# Designing an antibody against an AlpA family regulator

The target is an AlpA family transcriptional regulator from Micromonosporaceae, or possibly one domain of it: MRLVALSDIAEMLGGVSRTRATEITNRATFPAPIDTVASGRVRVWARADVEAWIRAHRPSQRVDEQ

The starting binder is an antibody Fv: VH: EVQLVESGGGLVQPGGSLRLSCAASGYTFTSLYTHWVRQAPGKGLEWVGMINPASGGTRFNPNFKDRFTISADTSKNTAYLQMNSLRAEDTAVYYCATSPRDLLDLEYWGQGTLVTVSS VL: DIQMTQSPSSLSASVGDRVTITCKSSQSVYDDDDKKNFLAWYQQKPGKAPKLLIYWASSLQSGVPSRFSGSGSGTDFTLTISSLQPEDFATYYCQQYYLYPFTFGQGTKVEIK

Backbone model:
């Protein structure tokens, strides 16, 4: 199982700010973290759960606008 | 028929501990989130936290995160609320409730179990 | 945390009256990705668990009488009972489920004159 933390999720969301990633990961629709590390200071999620959430909730984020 | 039955409430002294149970039936236990919500006598509703029984993932109201923990035993279709360092202000009826993963509102509720924290 | 404020705290009305209860959130509960307001309304009678009435601000839960309706968006929401019945005296709560931690309004007690 691959694990991701908040900074990984910010990158997966297209490089959003830490504040934006914090809000998105606190949404009721967002999967619950499966564990904490570093004495409970760091939440971790299953990468597959975050990817599934992105597919279900943000289908247009993959559009390349260069 | 969806049913949720809370148990384990009772009288406990300040500083004590108590574990509440939420026995679920009538649905696939791992398909819904399980929440704990409390209501002090004559007061409003306060969300305590939730668990996804499929993954074990939890969310907590920050007011409780250091004193309360939530777990689930999928072999028994039961969620638990472990309460430690209890205070008089924790006196309340404790409900368990379910939310569908796609709707997330608190659709089904148990009838509650009373916890009284008193000398 | 998102604070939920209901108004009024209590009201008295006669059978057949139109009743409105308002709920204001300290920040928006509208999800730009899902295009939904994550706002629910519950009814609670004395000695009973709360009962879900409305979800997504305006969707009526199965089995709830059609005299109940919800409206609003963003931060301002209203529960309406179009023709109050004797069985509708209860306390009503709004609740946001947009961001954890979930939070409830303080409740509105509806009394029949």
């Amino acid at each position: 199982m691959r694990l991701v933390a908040l900074s990984d999720i910010a990158e997966m969301l297209g490089g959003v700010s830490r504040t934006r990633a914090t809000e998105i990961t606190n949404r009721a629709t967002f999967p619950a973290p499966i564990d904490t590390v570093a004495s409970g200071r760091v939440r971790v999620w299953a990468r597959a759960d975050v990817e599934a959430w992105i597919r279900a909730h943000r289908p247009s984020q993959r559009v390349d606008e260069q | 028929e969806v049913q949720l039955v809370e148990s384990g409430g009772g009288l406990v002294q300040p500083g004590g501990s108590l574990r509440l149970s939420c026995a679920a039936s009538g649905y696939t236990f791992t398909s819904l989130y399980t929440h704990w919500v409390r209501q002090a006598p004559g007061k409003g509703l306060e969300w305590v936290g939730m668990i996804n029984p499929a993954s074990g993932g939890t969310r907590f109201n920050p007011n409780f995160k250091d004193r309360f923990t939530i777990s689930a035993d999928t072999s028994k279709n039961t969620a638990y609320l472990q309460m430690n360092s209890l205070r008089a202000e924790d006196t309340a009826v404790y409900y368990c409730a379910t939310s569908p993963r796609d709707l997330l509102d608190l659709e089904y509720w148990g009838q509650g179990t009373l916890v009284t924290v008193s000398s | 945390d998102i604070q939920m404020t209901q108004s009024p705290s209590s009201l008295s009305a006669s059978v057949g009256d139109r009743v409105t209860i308002t709920c204001k959130s300290s920040q928006s509960v509208y999800d730009d990705d899902d295009k939904k307001n994550f706002l629910a309304w519950y009814q609670q009678k004395p000695g009973k668990a709360p009962k879900l009435l409305i979800y997504w601000a305006s969707s009526l839960q199965s089995g709830v009488p059609s005299r109940f309706s919800g409206s609003g968006s963003g931060t301002d929401f209203t529960l309406t009972i179009s023709s109050l019945q004797p069985e509708d005296f209860a306390t009503y709560y709004c609740q946001q489920y947009y961001l954890y931690p979930f939070t409830f309004g303080q409740g509105t007690k509806v009394e029949i004159k």

The site includes helical residues Arg20, Glu23, Thr25, Asn26, Trp53 and His57, a loop from Arg27 to Pro33, another loop residue, Arg58, and strand residue Arg43. Antibody residues are marked VH or VL and numbered sequentially along each chain; unmarked residues are the target's. All structures and outcomes are computed, not measured.

## The CDR3 loops

Problem: What do VH Leu104→Pro and VL Tyr100→Asp do to the starting design?

Solution: Predicted binding is greatly reduced. VH Leu104 originally rests against Ala28 and Thr29, while VL Tyr100 covers Arg27 and Ala28 and hydrogen-bonds to Asn26, backbone to backbone. The mutant cannot be placed reliably, so its contacts are unknown. Both mutations are dropped.

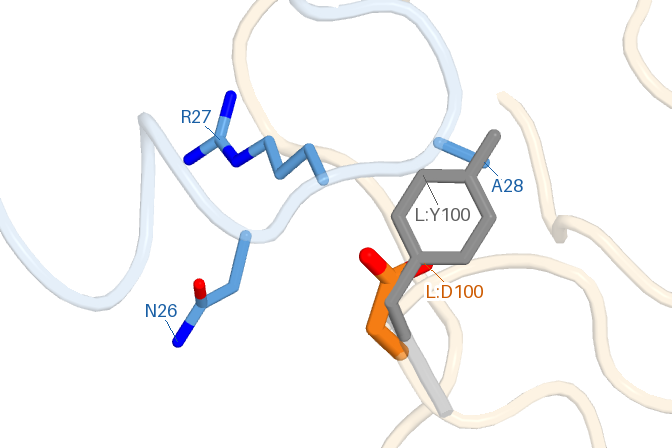
VL Tyr100→Asp near Asn26, Arg27 and Ala28, with the old side chain gray, the new one orange and target residues blue. The close-ups each come from a single predicted structure, whose polar contacts are dashed; the discussion ignores those that don't recur across predictions.

Problem: How does VH Asp102→Asn fare together with VL Tyr98→Phe?

Solution: Predicted binding is improved, making this the best design so far. VL Phe98 gives up the hydroxyl's hydrogen bond to Glu23 but keeps the Arg27 contact and the backbone bond to Ala28. VL Asp31 now also lies against Arg27. VH position 102 has no lasting contact either way. The hydroxyl seems dispensable, though neither mutation can be credited alone.

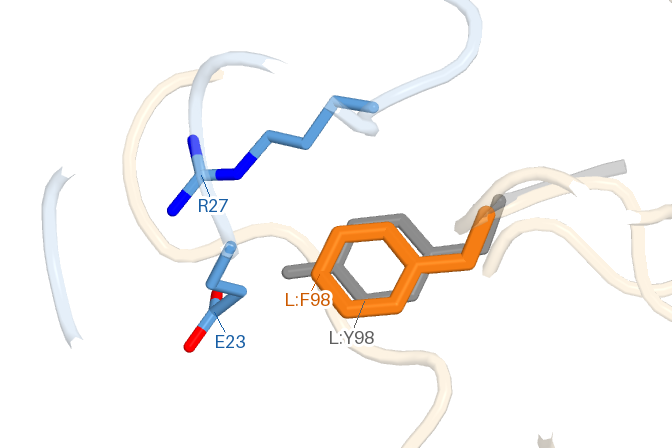
VL Tyr98→Phe beside Glu23 and Arg27.

## The CDR-L1 aspartates

Problem: What follows from lengthening a side chain with VL Asp33→Glu?

Solution: The design is predicted to bind far more weakly than the best so far. The aspartate forms salt bridges with Arg27 and Arg58; glutamate holds only Arg58, and VL Asp31 stops nestling against Arg27. An extra methylene probably misplaces the charge, so aspartate stays.

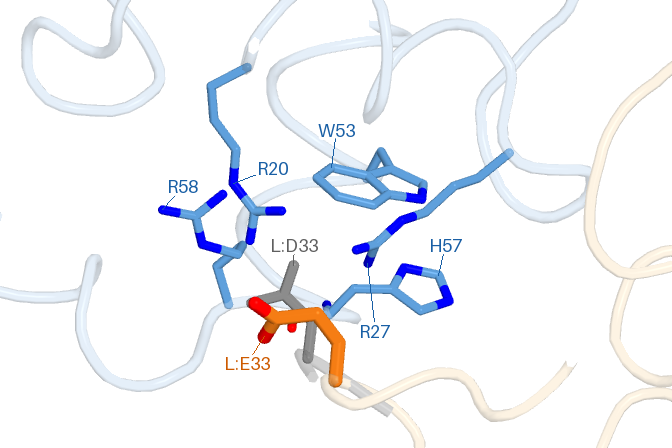
VL Asp33→Glu among Arg20, Arg27, His57 and Arg58.

Problem: And the same exchange nearby, VL Asp31→Glu?

Solution: It is predicted to diminish binding and is set aside. Glutamate preserves the packing and salt bridge with Arg27. However, VL Asp32 loses its salt bridges to Arg20 and Arg27, and VL Asp33 no longer rests against Arg58. A mutation can apparently keep its own contacts while unsettling its neighbors'.

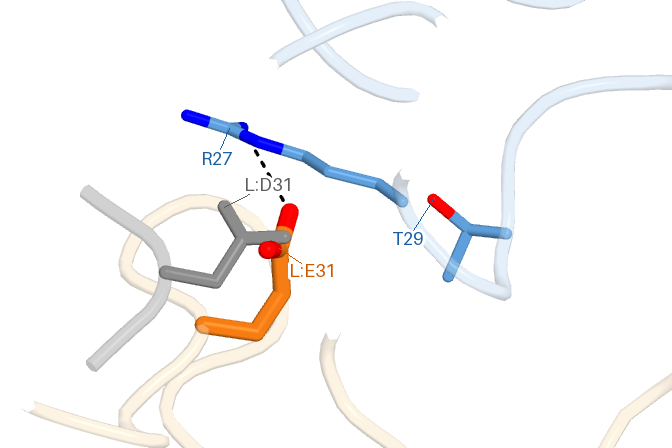
VL Asp31→Glu with Arg27 and Thr29.

## CDR-H3, CDR-H2 and CDR-L3

Problem: What does VH Leu106→Lys do in CDR-H3?

Solution: It is predicted to be advantageous and joins the best design so far. Neither side chain touches the target consistently, so contacts do not explain the gain.

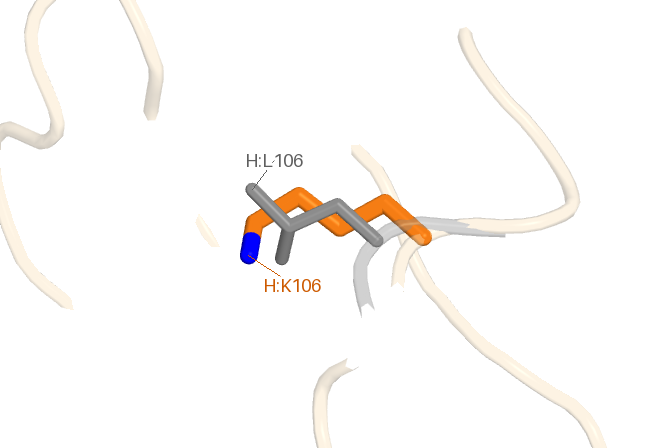
VH Leu106→Lys, with no target residue near enough to draw.

Problem: How do VH Gly57→Val and VL Tyr100→Leu compare?

Solution: The pair is inferior by the score and is discarded. VL Leu100 keeps Ala28 but loses Arg27 and the backbone bond to Asn26. VH position 57, which grazed Ala32 and Pro33, now grazes only Ala32, and nearby VH Arg59 loses hydrogen bonds to the Thr25 and Pro31 backbone. Losing the aromatic ring or stiffening CDR-H2 could be responsible.

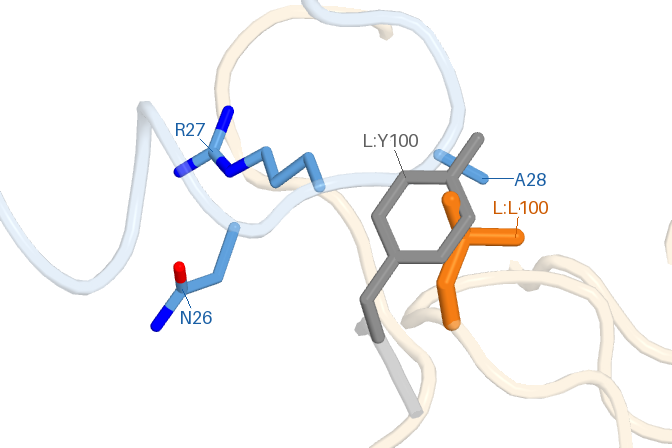
VL Tyr100→Leu beside Asn26, Arg27 and Ala28.

Problem: What happens with VL Phe98→Asp and VL Tyr100→Asn?

Solution: They are predicted to be severely damaging, and neither is kept. Both rings lay against Arg27, and the model finds no dependable arrangement without them. Small polar side chains probably cannot replace the broad surfaces that aromatics offer an arginine.

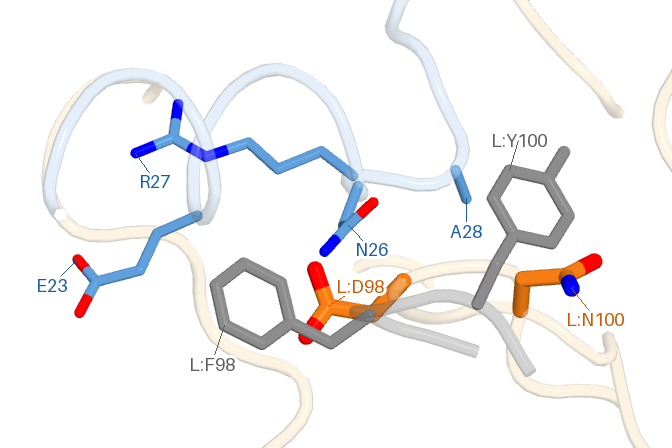
VL Phe98→Asp and VL Tyr100→Asn near Glu23, Asn26, Arg27 and Ala28.

Problem: What about VL Phe98→Glu with VL Leu99→Phe?

Solution: Predicted binding is reduced, so both revert. VL Glu98 trades packing against Arg27 for a salt bridge, keeping the Ala28 backbone bond. VL Phe99 adds Asn26 to the leucine's contacts with Glu23 and Arg27, and VL Tyr100 gains interactions with Asn26 and Ala28. More contacts need not mean a better design: the lost ring may matter more, or an acid may sit poorly near Glu23.

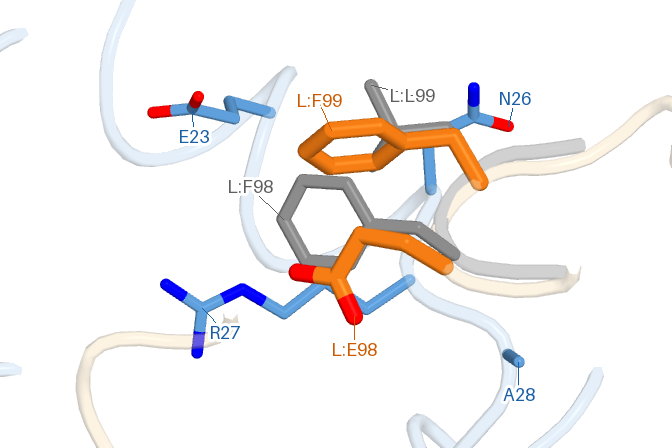
VL Phe98→Glu and VL Leu99→Phe with Glu23, Asn26, Arg27 and Ala28.

Problem: How does CDR-H2 respond to VH Thr58→Asp and VH Arg59→Thr?

Solution: This design is predicted to bind more weakly and is not retained. VH Arg59, despite the like charge of nearby Arg43, hydrogen-bonds to the backbone of Thr25, Phe30 and Pro31 and lies along Ala32 and Pro33. Threonine merely brushes Pro33. VH position 58 stays peripheral, and VL Tyr100 gains contact with Asn26. The likely cost is the long arginine, well suited to reaching backbone carbonyls.

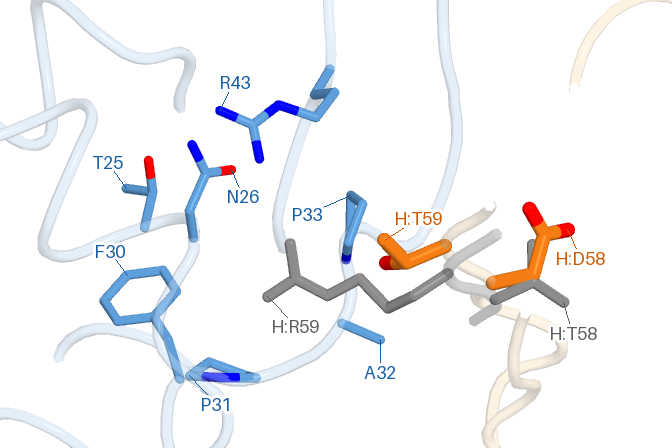
VH Thr58→Asp and VH Arg59→Thr near Thr25, Phe30, Pro31, Ala32, Pro33 and Arg43.

## CDR-L1 and the end of CDR-L3

Problem: What comes of combining VL Asp32→Trp with VL Asp33→Glu?

Solution: The combination is far inferior by the score and is abandoned. VL Trp32 makes no stable contact where aspartate bridged Arg20 and Arg27. VL Glu33 loses its position's salt bridges, only skimming Arg27 and His57 through Pro59. VL Asp31 releases Arg27, and VL Asp34 no longer leans on His57, suggesting that these acids work as a unit.

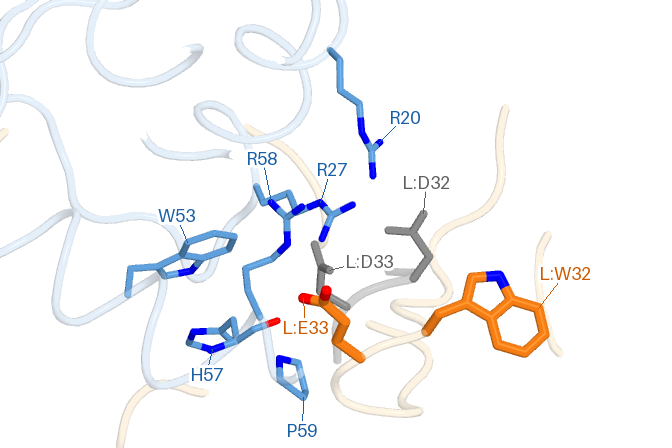
VL Asp32→Trp and VL Asp33→Glu with Arg20, Arg27, His57 and Arg58.

Problem: How do VL Asp32→Asn and VL Phe102→Trp fare?

Solution: Predicted binding is sharply reduced, and both are left behind. Asparagine resembles aspartate in shape but lacks its charge, and the bridges to Arg20 and Arg27 vanish. VL Trp102 touches Ala28, as phenylalanine did.

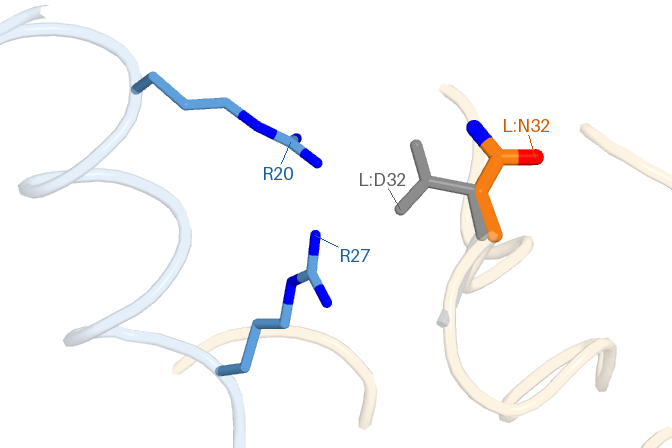
VL Asp32→Asn beside Arg20 and Arg27.

Problem: What does VL Phe102→Trp do alone?

Solution: It is predicted to be damaging, though less so than the pair, and phenylalanine stays. The Ala28 contact persists, leaving the loss unexplained. The comparison does suggest that neutralizing VL Asp32 carries its own cost.

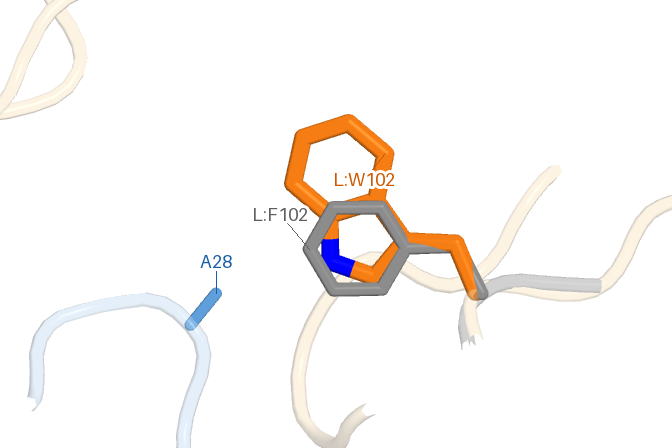
VL Phe102→Trp next to Ala28.

Problem: What is the effect of VL Asp31→Gln with VL Asp33→Trp?

Solution: They are predicted to diminish binding greatly and are rejected. VL Gln31 offers Arg27 a hydrogen bond in place of a salt bridge. VL Trp33 lies against Arg27, Trp53 and His57 and bonds to the His57 backbone, but cannot form salt bridges. VL Asp32 loses its bridges too, and VL Asp34 its His57 hydrogen bond. New surface contact apparently cannot replace the charge pairing.

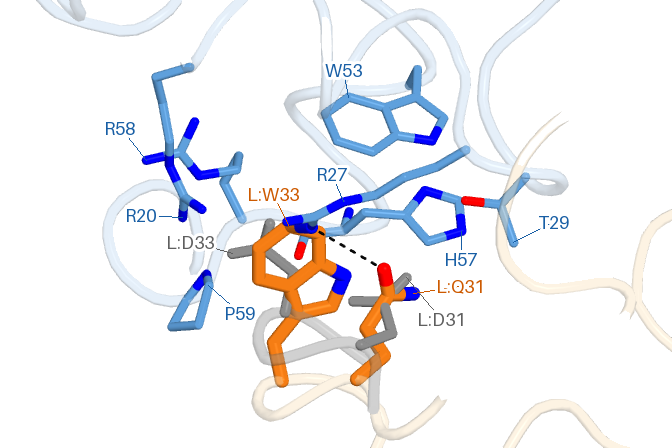
VL Asp31→Gln and VL Asp33→Trp among Arg20, Arg27, Trp53, His57 and Arg58.

## Further along CDR-L1, with CDR-H3

Problem: What do VH Leu103→Pro and VL Asp34→Glu bring?

Solution: Together they are predicted to boost binding, giving a new best design so far. VL Glu34 keeps the aspartate's packing and hydrogen bond with His57 and also reaches Thr29. VH position 103 has no persistent contact before or after. Longer reach may help, or proline may steady CDR-H3; the effects are not separated.

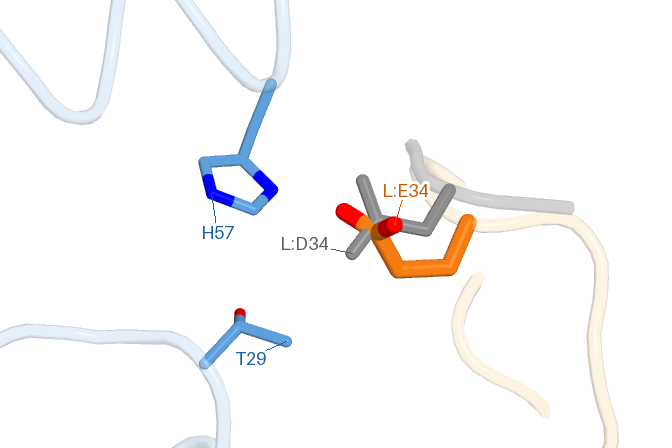
VL Asp34→Glu with Thr29 and His57.

Problem: What does VL Lys35→Gly change?

Solution: Predicted binding is essentially unchanged. Neither residue engages the target steadily, which fits a tolerated mutation. With no clear gain, lysine remains.

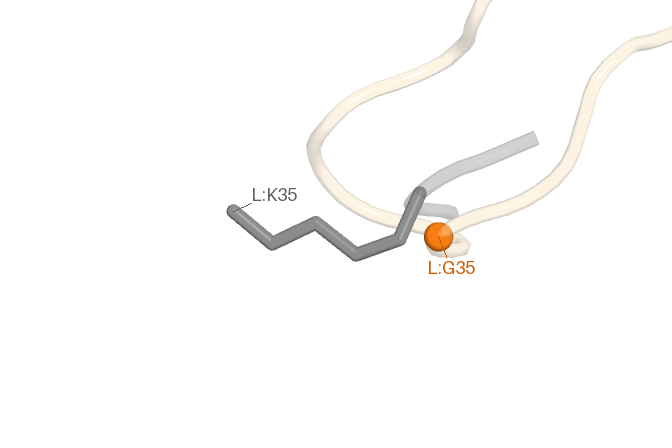
VL Lys35→Gly, with no target residue within drawing range.

## What the target wants

The best design overall carries VH Asp102→Asn, VH Leu103→Pro, VH Leu106→Lys, VL Asp34→Glu and VL Tyr98→Phe. Its interface is modelled with confidence, and it is predicted to bind far more tightly than the start.

Its sequence is: VH: EVQLVESGGGLVQPGGSLRLSCAASGYTFTSLYTHWVRQAPGKGLEWVGMINPASGGTRFNPNFKDRFTISADTSKNTAYLQMNSLRAEDTAVYYCATSPRNPLDKEYWGQGTLVTVSS VL: DIQMTQSPSSLSASVGDRVTITCKSSQSVYDDDEKKNFLAWYQQKPGKAPKLLIYWASSLQSGVPSRFSGSGSGTDFTLTISSLQPEDFATYYCQQYFLYPFTFGQGTKVEIK

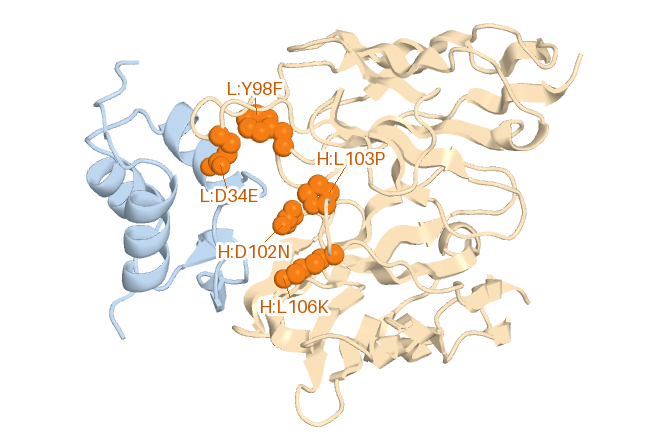
The final complex, with the target pale blue, the binder pale orange and mutated side chains as orange spheres.

The predictions favor short acids at VL 31, 32 and 33, facing Arg20, Arg27 and Arg58. Glutamate fits at VL 34, where it reaches Thr29 and His57. Around Asn26, Arg27 and Ala28, they favor aromatic rings at VL 98 and 100, with leucine at VL 99 and phenylalanine at VL 102. Arginine at VH 59 supplies hydrogen bonds to the target's backbone. CDR-H3 accepts mutations at VH 102, 103 and 106, away from direct contact.

The predictions argue against lengthening or neutralizing the acids at VL 31–33, removing the CDR-L3 rings, enlarging VL Phe102 and shortening VH Arg59, although several of these lessons rest on paired mutations.